Side-chain swaps in a minibinder against a Burkholderiaceae antitoxin

The starting design is a helical minibinder of 67 residues: SEEEAEIARLRRRVKRLLREVYRLYPGDPDALQAVSMKVDSDNITVAQLKAMEALLLRILRRYAESQ

Its target is an antitoxin from Burkholderiaceae, possibly a single domain of it: MATIAFHPSGVAHPRQAEFAILEQLLATRVRSGADLAELASARVDVGVIDRLSERGLKSDELAFIIPRRTLSHRRQAHERLSPEESDKAIRLARIVAQASATFGDPDKAMAWLRSGLQRFGGRTSLDMASTEHGARLVEEALTQIDEGYFA

In silico complex, binder last:
């Protein structure tokens, strides 16, 4: 379990708010990165797709996680996502949670995630999130914004 | 509270400066977009607003010096 530094004042640290949102999206407790790895191996429930959609993500933005026909079958059969699908869902959920915490508003988070950025060559953060490396770059950008470093 | 009043004053200043930068010289587009989207956030801090103000003033200062 990673140690989280406590920030005085009574205002919650943005990473604490991020974890709360992530737990809501994944419908499970998350105390560490090891918990996320264990969750991917144990397979995430398909409800994560619904919860991401409720946050404003569209079906074409979720398609890289699981094909629509496969998702329909898993819903009817009450099956979990595969380990690979679970890893992709967790990766996107982390970014959605981080953006929501950074901007303090789900609509602003979605607007930012859908904006093309010069640092990504005009690609949006949601597009970048479809790969592991792109997702890491998005997380770095959000951290810089949250810490007040704007360049 | 006193902090809330300071945040409100800084927020108004940052918004005024942001409009002027966009009108005159849209310098770092990623940074300006981030400012525009975060300036009204409920979780904004005084330190973040002061950093935004400093950035915008530097941009305006460089623009004025280039005229």
């Amino acid at each position: 379990m990673a140690t989280i530094a406590f920030h005085p004042s009574g205002v919650a640290h943005p990473r604490q708010a991020e974890f709360a949102i992530l737990e809501q999206l994944l419908a499970t407790r998350v105390r560490s990165g090891a918990d996320l790895a264990e969750l991917a191996s144990a397979r995430v429930d398909v409800g994560v797709i619904d919860r991401l959609s409720e946050r404003g993500l569209k079906s074409d933005e979720l398609a890289f996680i699981i094909p629509r026909r496969t998702l329909s079958h898993r819903r009817q059969a009450h099956e979990r996502l595969s380990p690979e699908e679970s890893d992709k869902a967790i990766r996107l959920a982390r970014i959605v949670a981080q953006a929501s915490a950074t901007f303090g508003d789900p609509d602003k988070a979605m607007a930012w995630l859908r904006s093309g950025l010069q640092r990504f060559g005009g690609r949006t953060s949601l597009d970048m999130a479809s790969t592991e490396h792109g997702a890491r770059l998005v997380e770095e950008a959000l951290t810089q914004i949250d810490e007040g470093y704007f360049a | 509270s006193e902090e809330e009043a300071e945040i409100a004053r800084l927020r108004r200043r940052v918004k005024r400066l942001l409009r002027e930068v966009y009108r005159l010289y849209p310098g770092d587009p990623d940074a300006l977009q981030a400012v525009s989207m975060k300036v009204d956030s409920d979780n904004i801090t005084v330190a973040q607003l002061k950093a935004m103000e400093a950035l915008l003033l530097r941009i305006l200062r460089r623009y004025a010096e280039s005229q």

Every structure and binding effect here is computed rather than measured. In the text, residues numbered above 100 are the target's, and the rest are the binder's.

The binder leans on the target mainly with helix 2. P29, D30 and Q33 meet the loop from S115 to R119, A34 lies against I145 and F150, and M37 sits among F103, A111 and W112. K38 and the loop residues S41 and N43 hydrogen-bond to the backbone from A101 to F103. Near the target's C-terminus, Q48 of helix 3 bonds to the backbone of D146, while V35 and M52 flank F150. Each variant is built on, and compared with, the best design so far, called the baseline.

1. A47→R. A47, in helix 3, has no steady contact with the target. Scoring this swap suggests better binding. R47 lies along E147 and hydrogen-bonds to its backbone. The longer side chain probably bridges a gap that alanine cannot, and its positive charge may suit this acidic stretch. R47 enters the baseline.

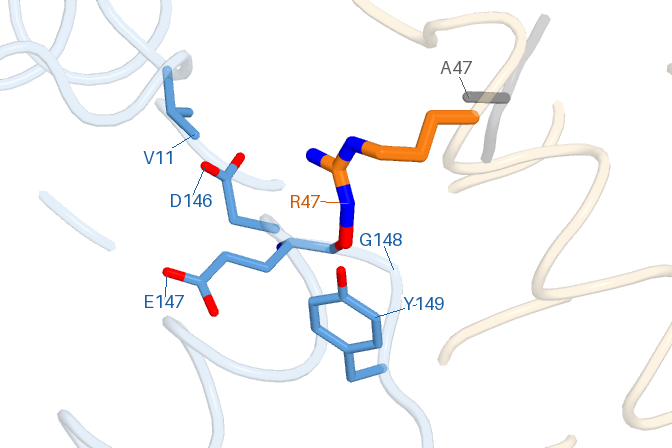
A47→R beside the target's D146, E147 and G148, with the old side chain gray, the new one orange and target residues blue. Throughout, dashed lines are the polar contacts of just the one model drawn; a bond that most other predictions lack is treated as absent in the text.

2. V35→I. V35, in helix 2, rests against F150. According to the prediction, the swap makes the binder no better or worse at holding the target. I35 meets the same ring and nothing new, so its extra methyl group seems to add little. The baseline keeps V35.

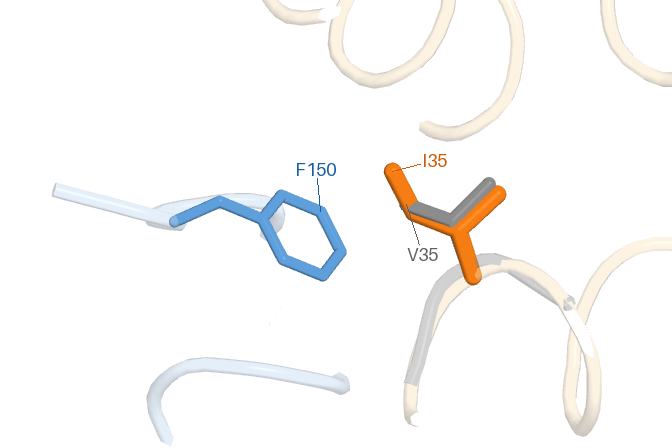
V35→I next to the target's F150.

3. M37→L + L55→F. In the baseline, M37 touches F103, K108, A111 and W112, and its backbone hydrogen-bonds to K108. L55, in helix 3, touches F150. With both swaps installed, the design is expected to prove a superior binder. L37 retains F103, K108 and W112 but not the hydrogen bond, while F55 covers F150 and reaches A151. A less flexible side chain at 37 or a broader one at 55 could help, but the credit cannot be divided. Both are carried forward.

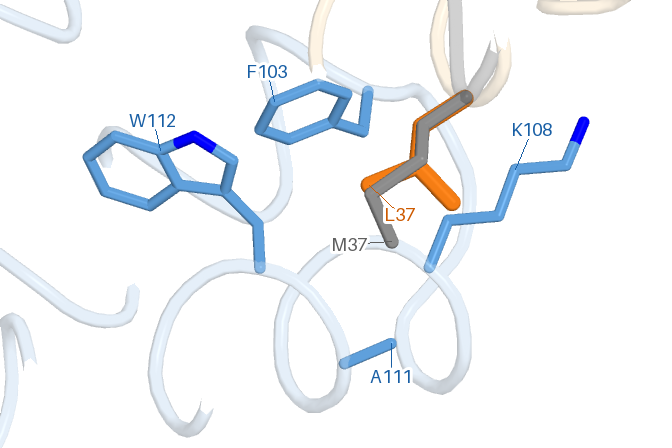
M37→L among the target's F103, K108, A111 and W112.

4. L37→A. L37 sits against F103, K108 and W112. Scoring the swap suggests poorer binding. A37 reaches only F103, and P29 also loses touch with Q118. A methyl group is probably too small to fill this largely hydrophobic patch. L37 stays.

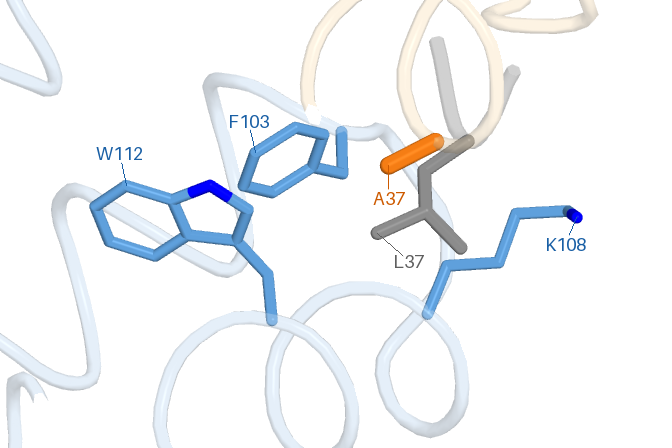
L37→A with the target's F103, K108 and W112.

5. Q33→L. Q33, in helix 2, hydrogen-bonds to S115. According to the prediction, leucine makes the binder better at holding the target. L33 gives up the bond and settles against W112, a helical turn away from L37. Covering the indole ring is likely worth more than a polar contact that water can replace. L33 joins the baseline.

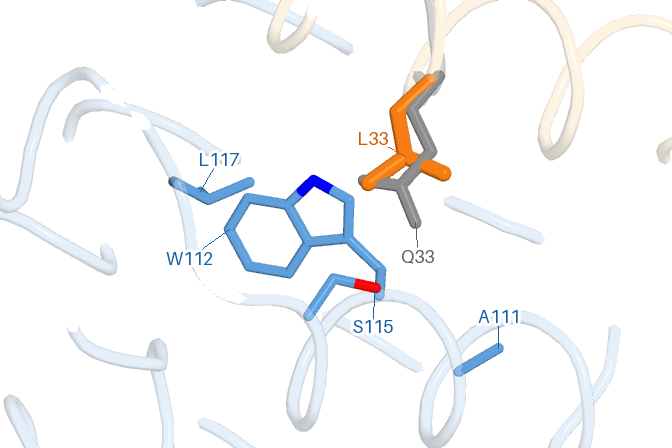
Q33→L near the target's A111, W112, S115 and L117.

6. A34→I. A34, in helix 2, now touches I145. With isoleucine installed, the design is expected to prove an inferior binder. I34 touches both I145 and F150, and A31 and F55 pick up A151, but R47 no longer lies along E147 and A51 leaves G148. The bulkier, branched side chain may wedge into a tight spot and shift helix 3. The baseline keeps A34.

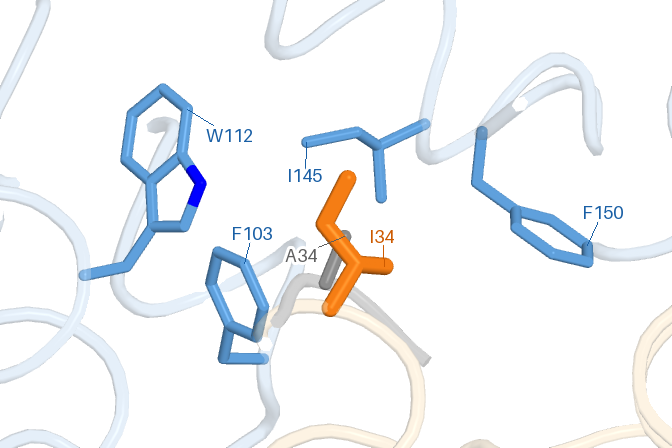
A34→I among the target's F103, W112, I145 and F150.

7. Y25→G + I59→A. Neither Y25, in the loop before helix 2, nor I59, in helix 3, is in steady contact with the target. Scoring the pair suggests better binding. G25 and A59 also stay clear of the target, so contacts do not explain the gain. The smaller side chains might change how the binder's own helices settle. Both are carried forward.

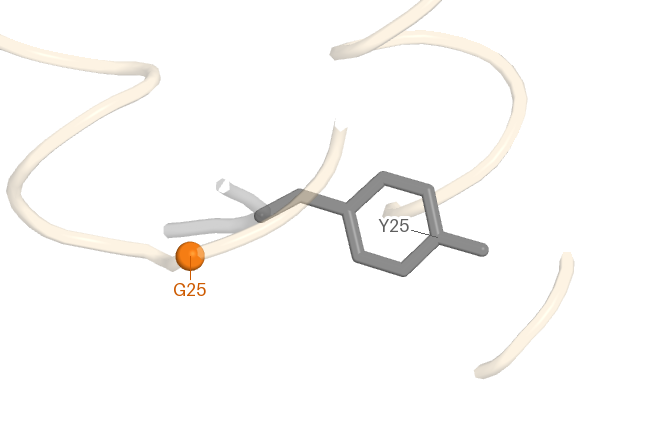
Y25→G, with no target residue close enough to be drawn.

8. L37→W + K38→V. L37 now touches F103, A111 and W112. Its neighbor K38 lies against F103 and hydrogen-bonds to the backbone of T102. According to the prediction, the pair makes the binder far worse at holding the target. No reliable bound arrangement emerges, so there are no new contacts to read. Tryptophan may overfill the patch, and valine's side chain cannot form lysine's bond; either could be responsible. The baseline is unchanged.

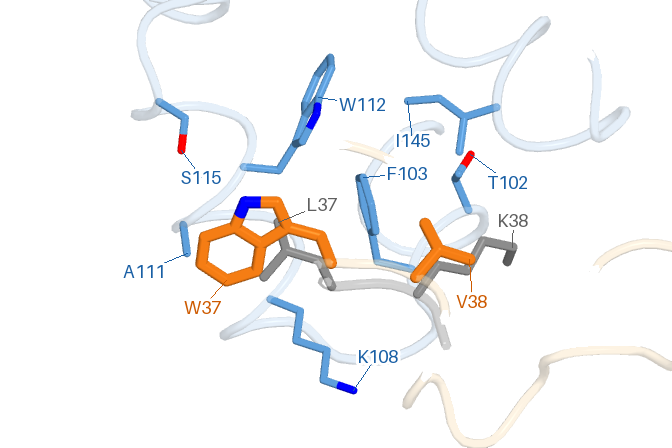
L37→W + K38→V near the target's T102, F103, K108, A111 and W112.

9. A34→P + R47→Y. A34 touches I145, while R47 lies along E147 and bonds to the backbone of D146 and E147. With these installed, the design is expected to prove a far inferior binder. Its position on the target becomes uncertain. Proline lacks a backbone NH and may distort helix 2, while tyrosine lacks arginine's charge and has fewer hydrogen-bond donors. The two effects cannot be separated, and neither swap is kept.

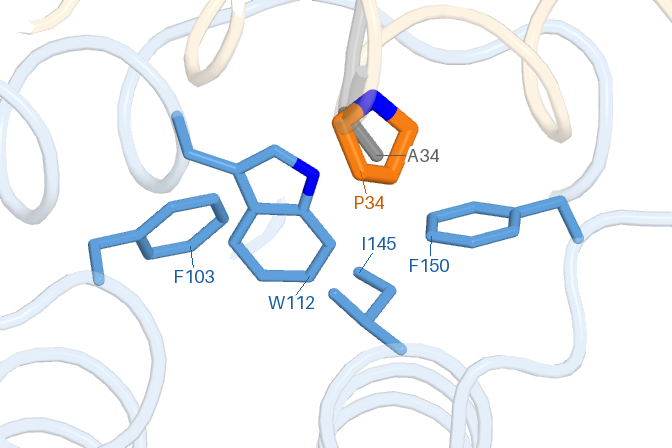
A34→P with the target's F103, W112, I145 and F150.

10. D30→I + M52→Q. D30, early in helix 2, sits against L117 and Q118 and hydrogen-bonds to the backbone of Q118 and R119. M52, in helix 3, touches F150. Scoring the pair suggests much poorer binding. The complex cannot be modelled with confidence. Isoleucine cannot accept the loop's hydrogen bonds as a carboxylate can, and glutamine puts a polar group where a hydrophobic one meets the ring, so both are plausible causes. D30 and M52 stay.

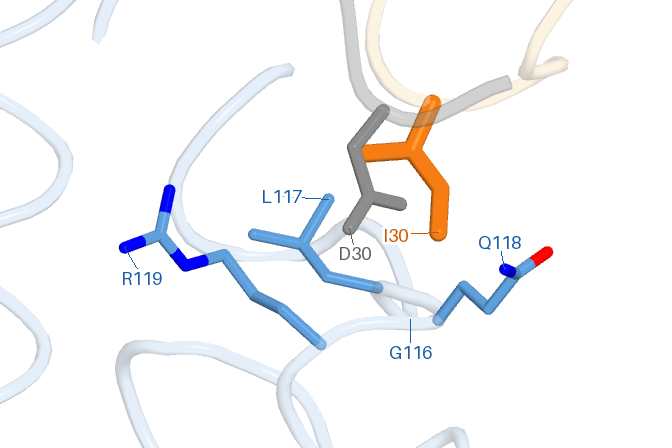
D30→I laid onto the baseline's pose, beside the target's G116, L117, Q118 and R119.

11. D40→W + N43→H. Both sit in the loop after helix 2, where D40 only grazes K108 and N43 bonds to the backbone of A101. According to the prediction, the pair leaves the binder no better or worse at holding the target. W40 lies against K108, H43 has no steady partner, and R47 no longer rests along E147. Gains and losses may cancel, or these contacts may simply matter little. Neither swap is kept.

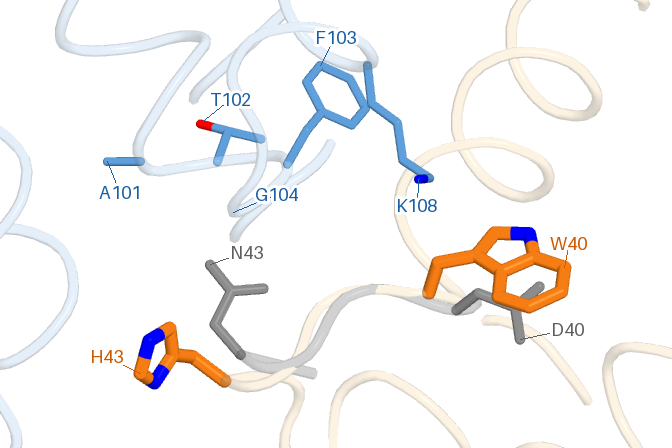
D40→W + N43→H beside the target's A101, T102, F103, G104 and K108.

12. N43→V. Here N43, with its bond to the A101 backbone, is changed alone. With valine installed, the design is expected to prove an equivalent binder. V43 only brushes A101 and G104. The lost bond apparently contributes little, perhaps because it lies at the rim of the interface. The baseline keeps N43.

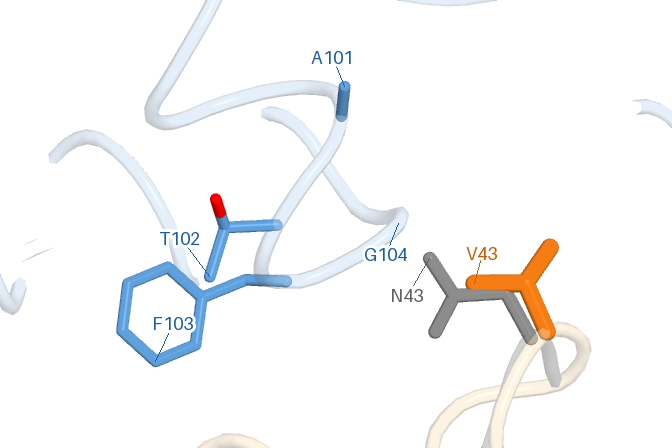
N43→V near the target's A101, T102, F103 and G104.

13. D40→Y + M52→L. D40 is just within reach of K108, and M52 rests against F150. Scoring the pair suggests poorer binding. Y40 likewise grazes K108 and L52 still meets F150, but R47 stops lying along E147 and R58 loses a hydrogen bond to the F150 backbone. Since variant 11 tolerates an aromatic at 40, branched leucine may be seating helix 3 less well than methionine, though neither swap is isolated. The baseline stands.

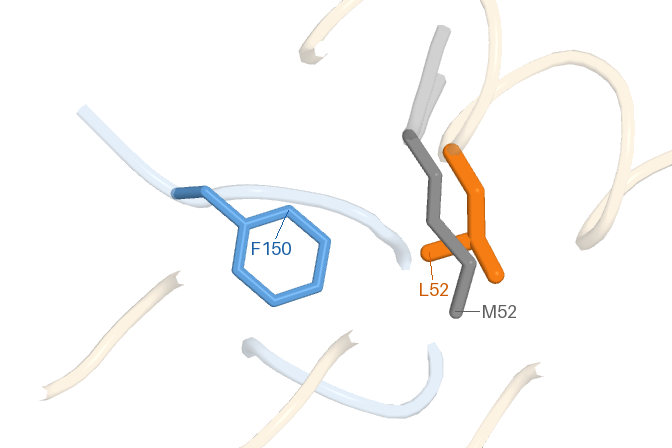
M52→L next to the target's F150.

14. D30→S + L37→F. D30 holds the loop from L117 to R119, and L37 sits among F103, A111 and W112. According to the prediction, the pair makes the binder far worse at holding the target. S30 touches W112 and L117 and hydrogen-bonds with W112, S115 and G116, but not with Q118 or R119. D28 takes over Q118 as P29 leaves it. F37 meets F103, K108 and A111 but misses W112, and A34 gains F103. Helix 2 seems to have shifted into a poorer fit despite the new bonds, and either swap could drive that. Neither is kept.

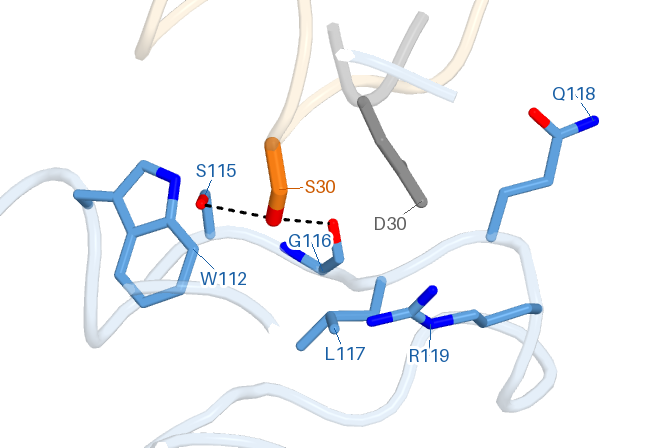
D30→S with the target's W112 and the loop from S115 to R119.

15. P29→K. P29, at the start of helix 2, touches Q118. With lysine installed, the design is expected to prove an equivalent binder. K29 touches Q118 too, so this contact does not seem to need proline's ring. The baseline retains P29.

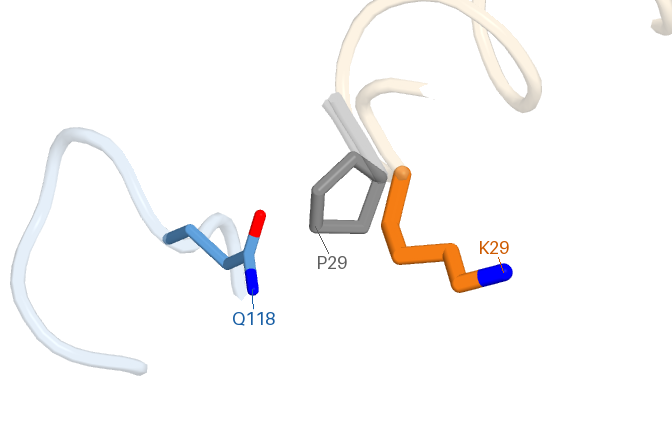
P29→K beside the target's Q118.

16. S41→I + A51→Q. The loop residue S41 hydrogen-bonds to the backbone of F103, and A51, in helix 3, lies against G148 and F150. Scoring the pair suggests much poorer binding. No dependable placement on the target is found. Isoleucine removes the hydroxyl and glutamine may be too large for the space by G148, so either change could disrupt a close fit. S41 and A51 stay.

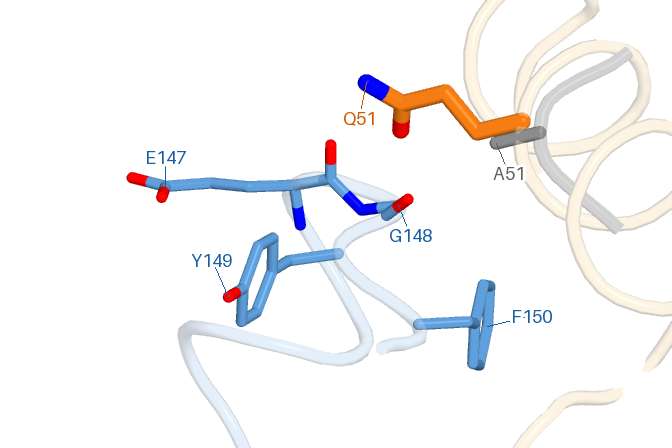
A51→Q laid onto the baseline's pose, near the target's E147, G148, Y149 and F150.

17. N43→D + F55→Y. N43 bonds to the A101 backbone, and F55 covers F150. According to the prediction, the pair makes the binder no better or worse at holding the target. D43 has no steady contact, again suggesting that the bond is dispensable. Y55 touches F150 and A151, so the ring appears to serve equally with a hydroxyl attached. The baseline is unchanged.

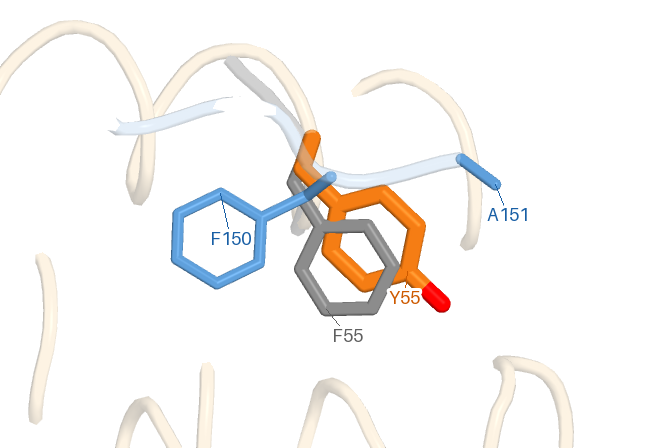
F55→Y with the target's F150 and A151.

18. D30→H + K38→E. D30 bonds to the backbone of Q118 and R119, while K38 bonds to that of T102 and lies against F103. With both swaps installed, the design is expected to prove a far inferior binder. The prediction settles on no trustworthy complex. Histidine is a bulky, mostly neutral substitute for a carboxylate, and glutamate cannot donate a hydrogen bond to a backbone carbonyl as lysine can. Either loss might suffice, and neither swap is kept.

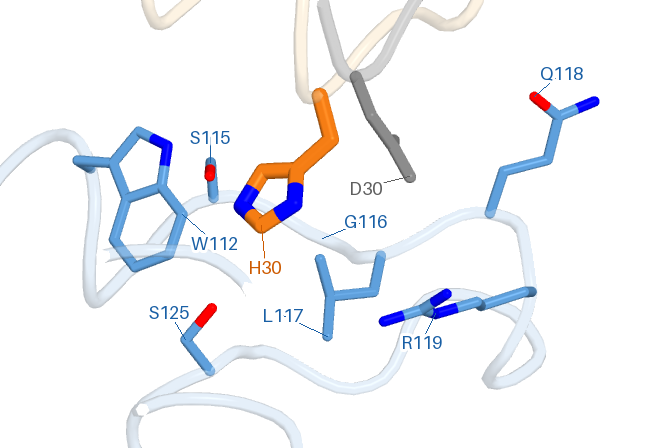
D30→H near the target's W112 and the loop from S115 to R119.

19. R62→E. R62, late in helix 3, makes only glancing contact with A151. Scoring the swap suggests unchanged binding. E62 has no steady contact, and the position is probably too peripheral for the charge reversal to matter. R62 stays.

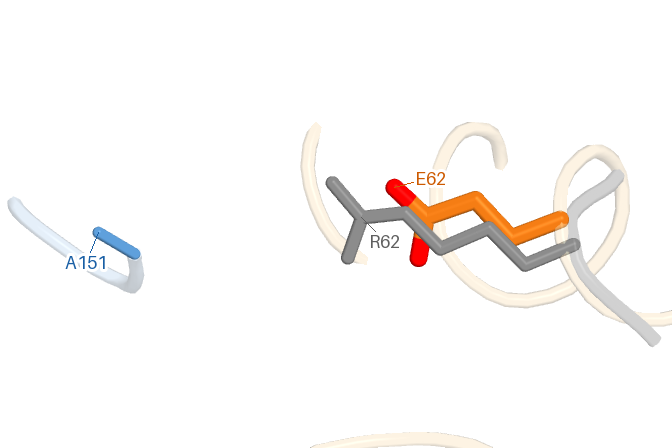
R62→E near the target's A151.

The best design overall is the baseline from variant 7, carrying Y25→G + Q33→L + M37→L + A47→R + L55→F + I59→A. It is predicted to bind far better than the start, with a confidently modelled interface.

Its sequence is: SEEEAEIARLRRRVKRLLREVYRLGPGDPDALLAVSLKVDSDNITVRQLKAMEAFLLRALRRYAESQ

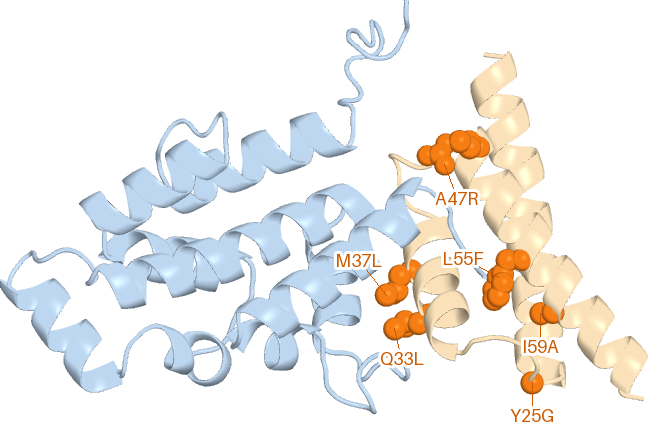
The final complex, with the target pale blue, the binder pale orange and side chains that differ from the start as orange spheres.

For this target, the predictions favor a hydrophobic face on helix 2, with leucine at 33 against W112 and a medium-sized side chain at 37 among F103, A111 and W112. Alanine at 37 looks too small, and aromatics there appear only in pairs that fare much worse. Position 34, facing I145, favors alanine over isoleucine. Around F150, the favored design has valine at 35 (isoleucine also serves), alanine at 51, methionine at 52 and an aromatic ring at 55.

The favored polar residues mostly grip the target's backbone: D30 at Q118 and R119, K38 at T102, S41 at F103, R47 and Q48 at D146 and E147, and R58 at the C-terminus. Of these, only R47 has a predicted benefit shown by a single swap. Every variant replacing D30, K38 or S41 fares far worse, but each carries a second swap, so keeping them is prudent rather than proven. Positions 29, 43 and 62 appear tolerant, while the joint gain from G25 and A59 remains unexplained. The predictions argue against adding bulk where the fit is already close, against stripping the backbone-binding side chains, and against taking extra contacts alone as a sign of improvement.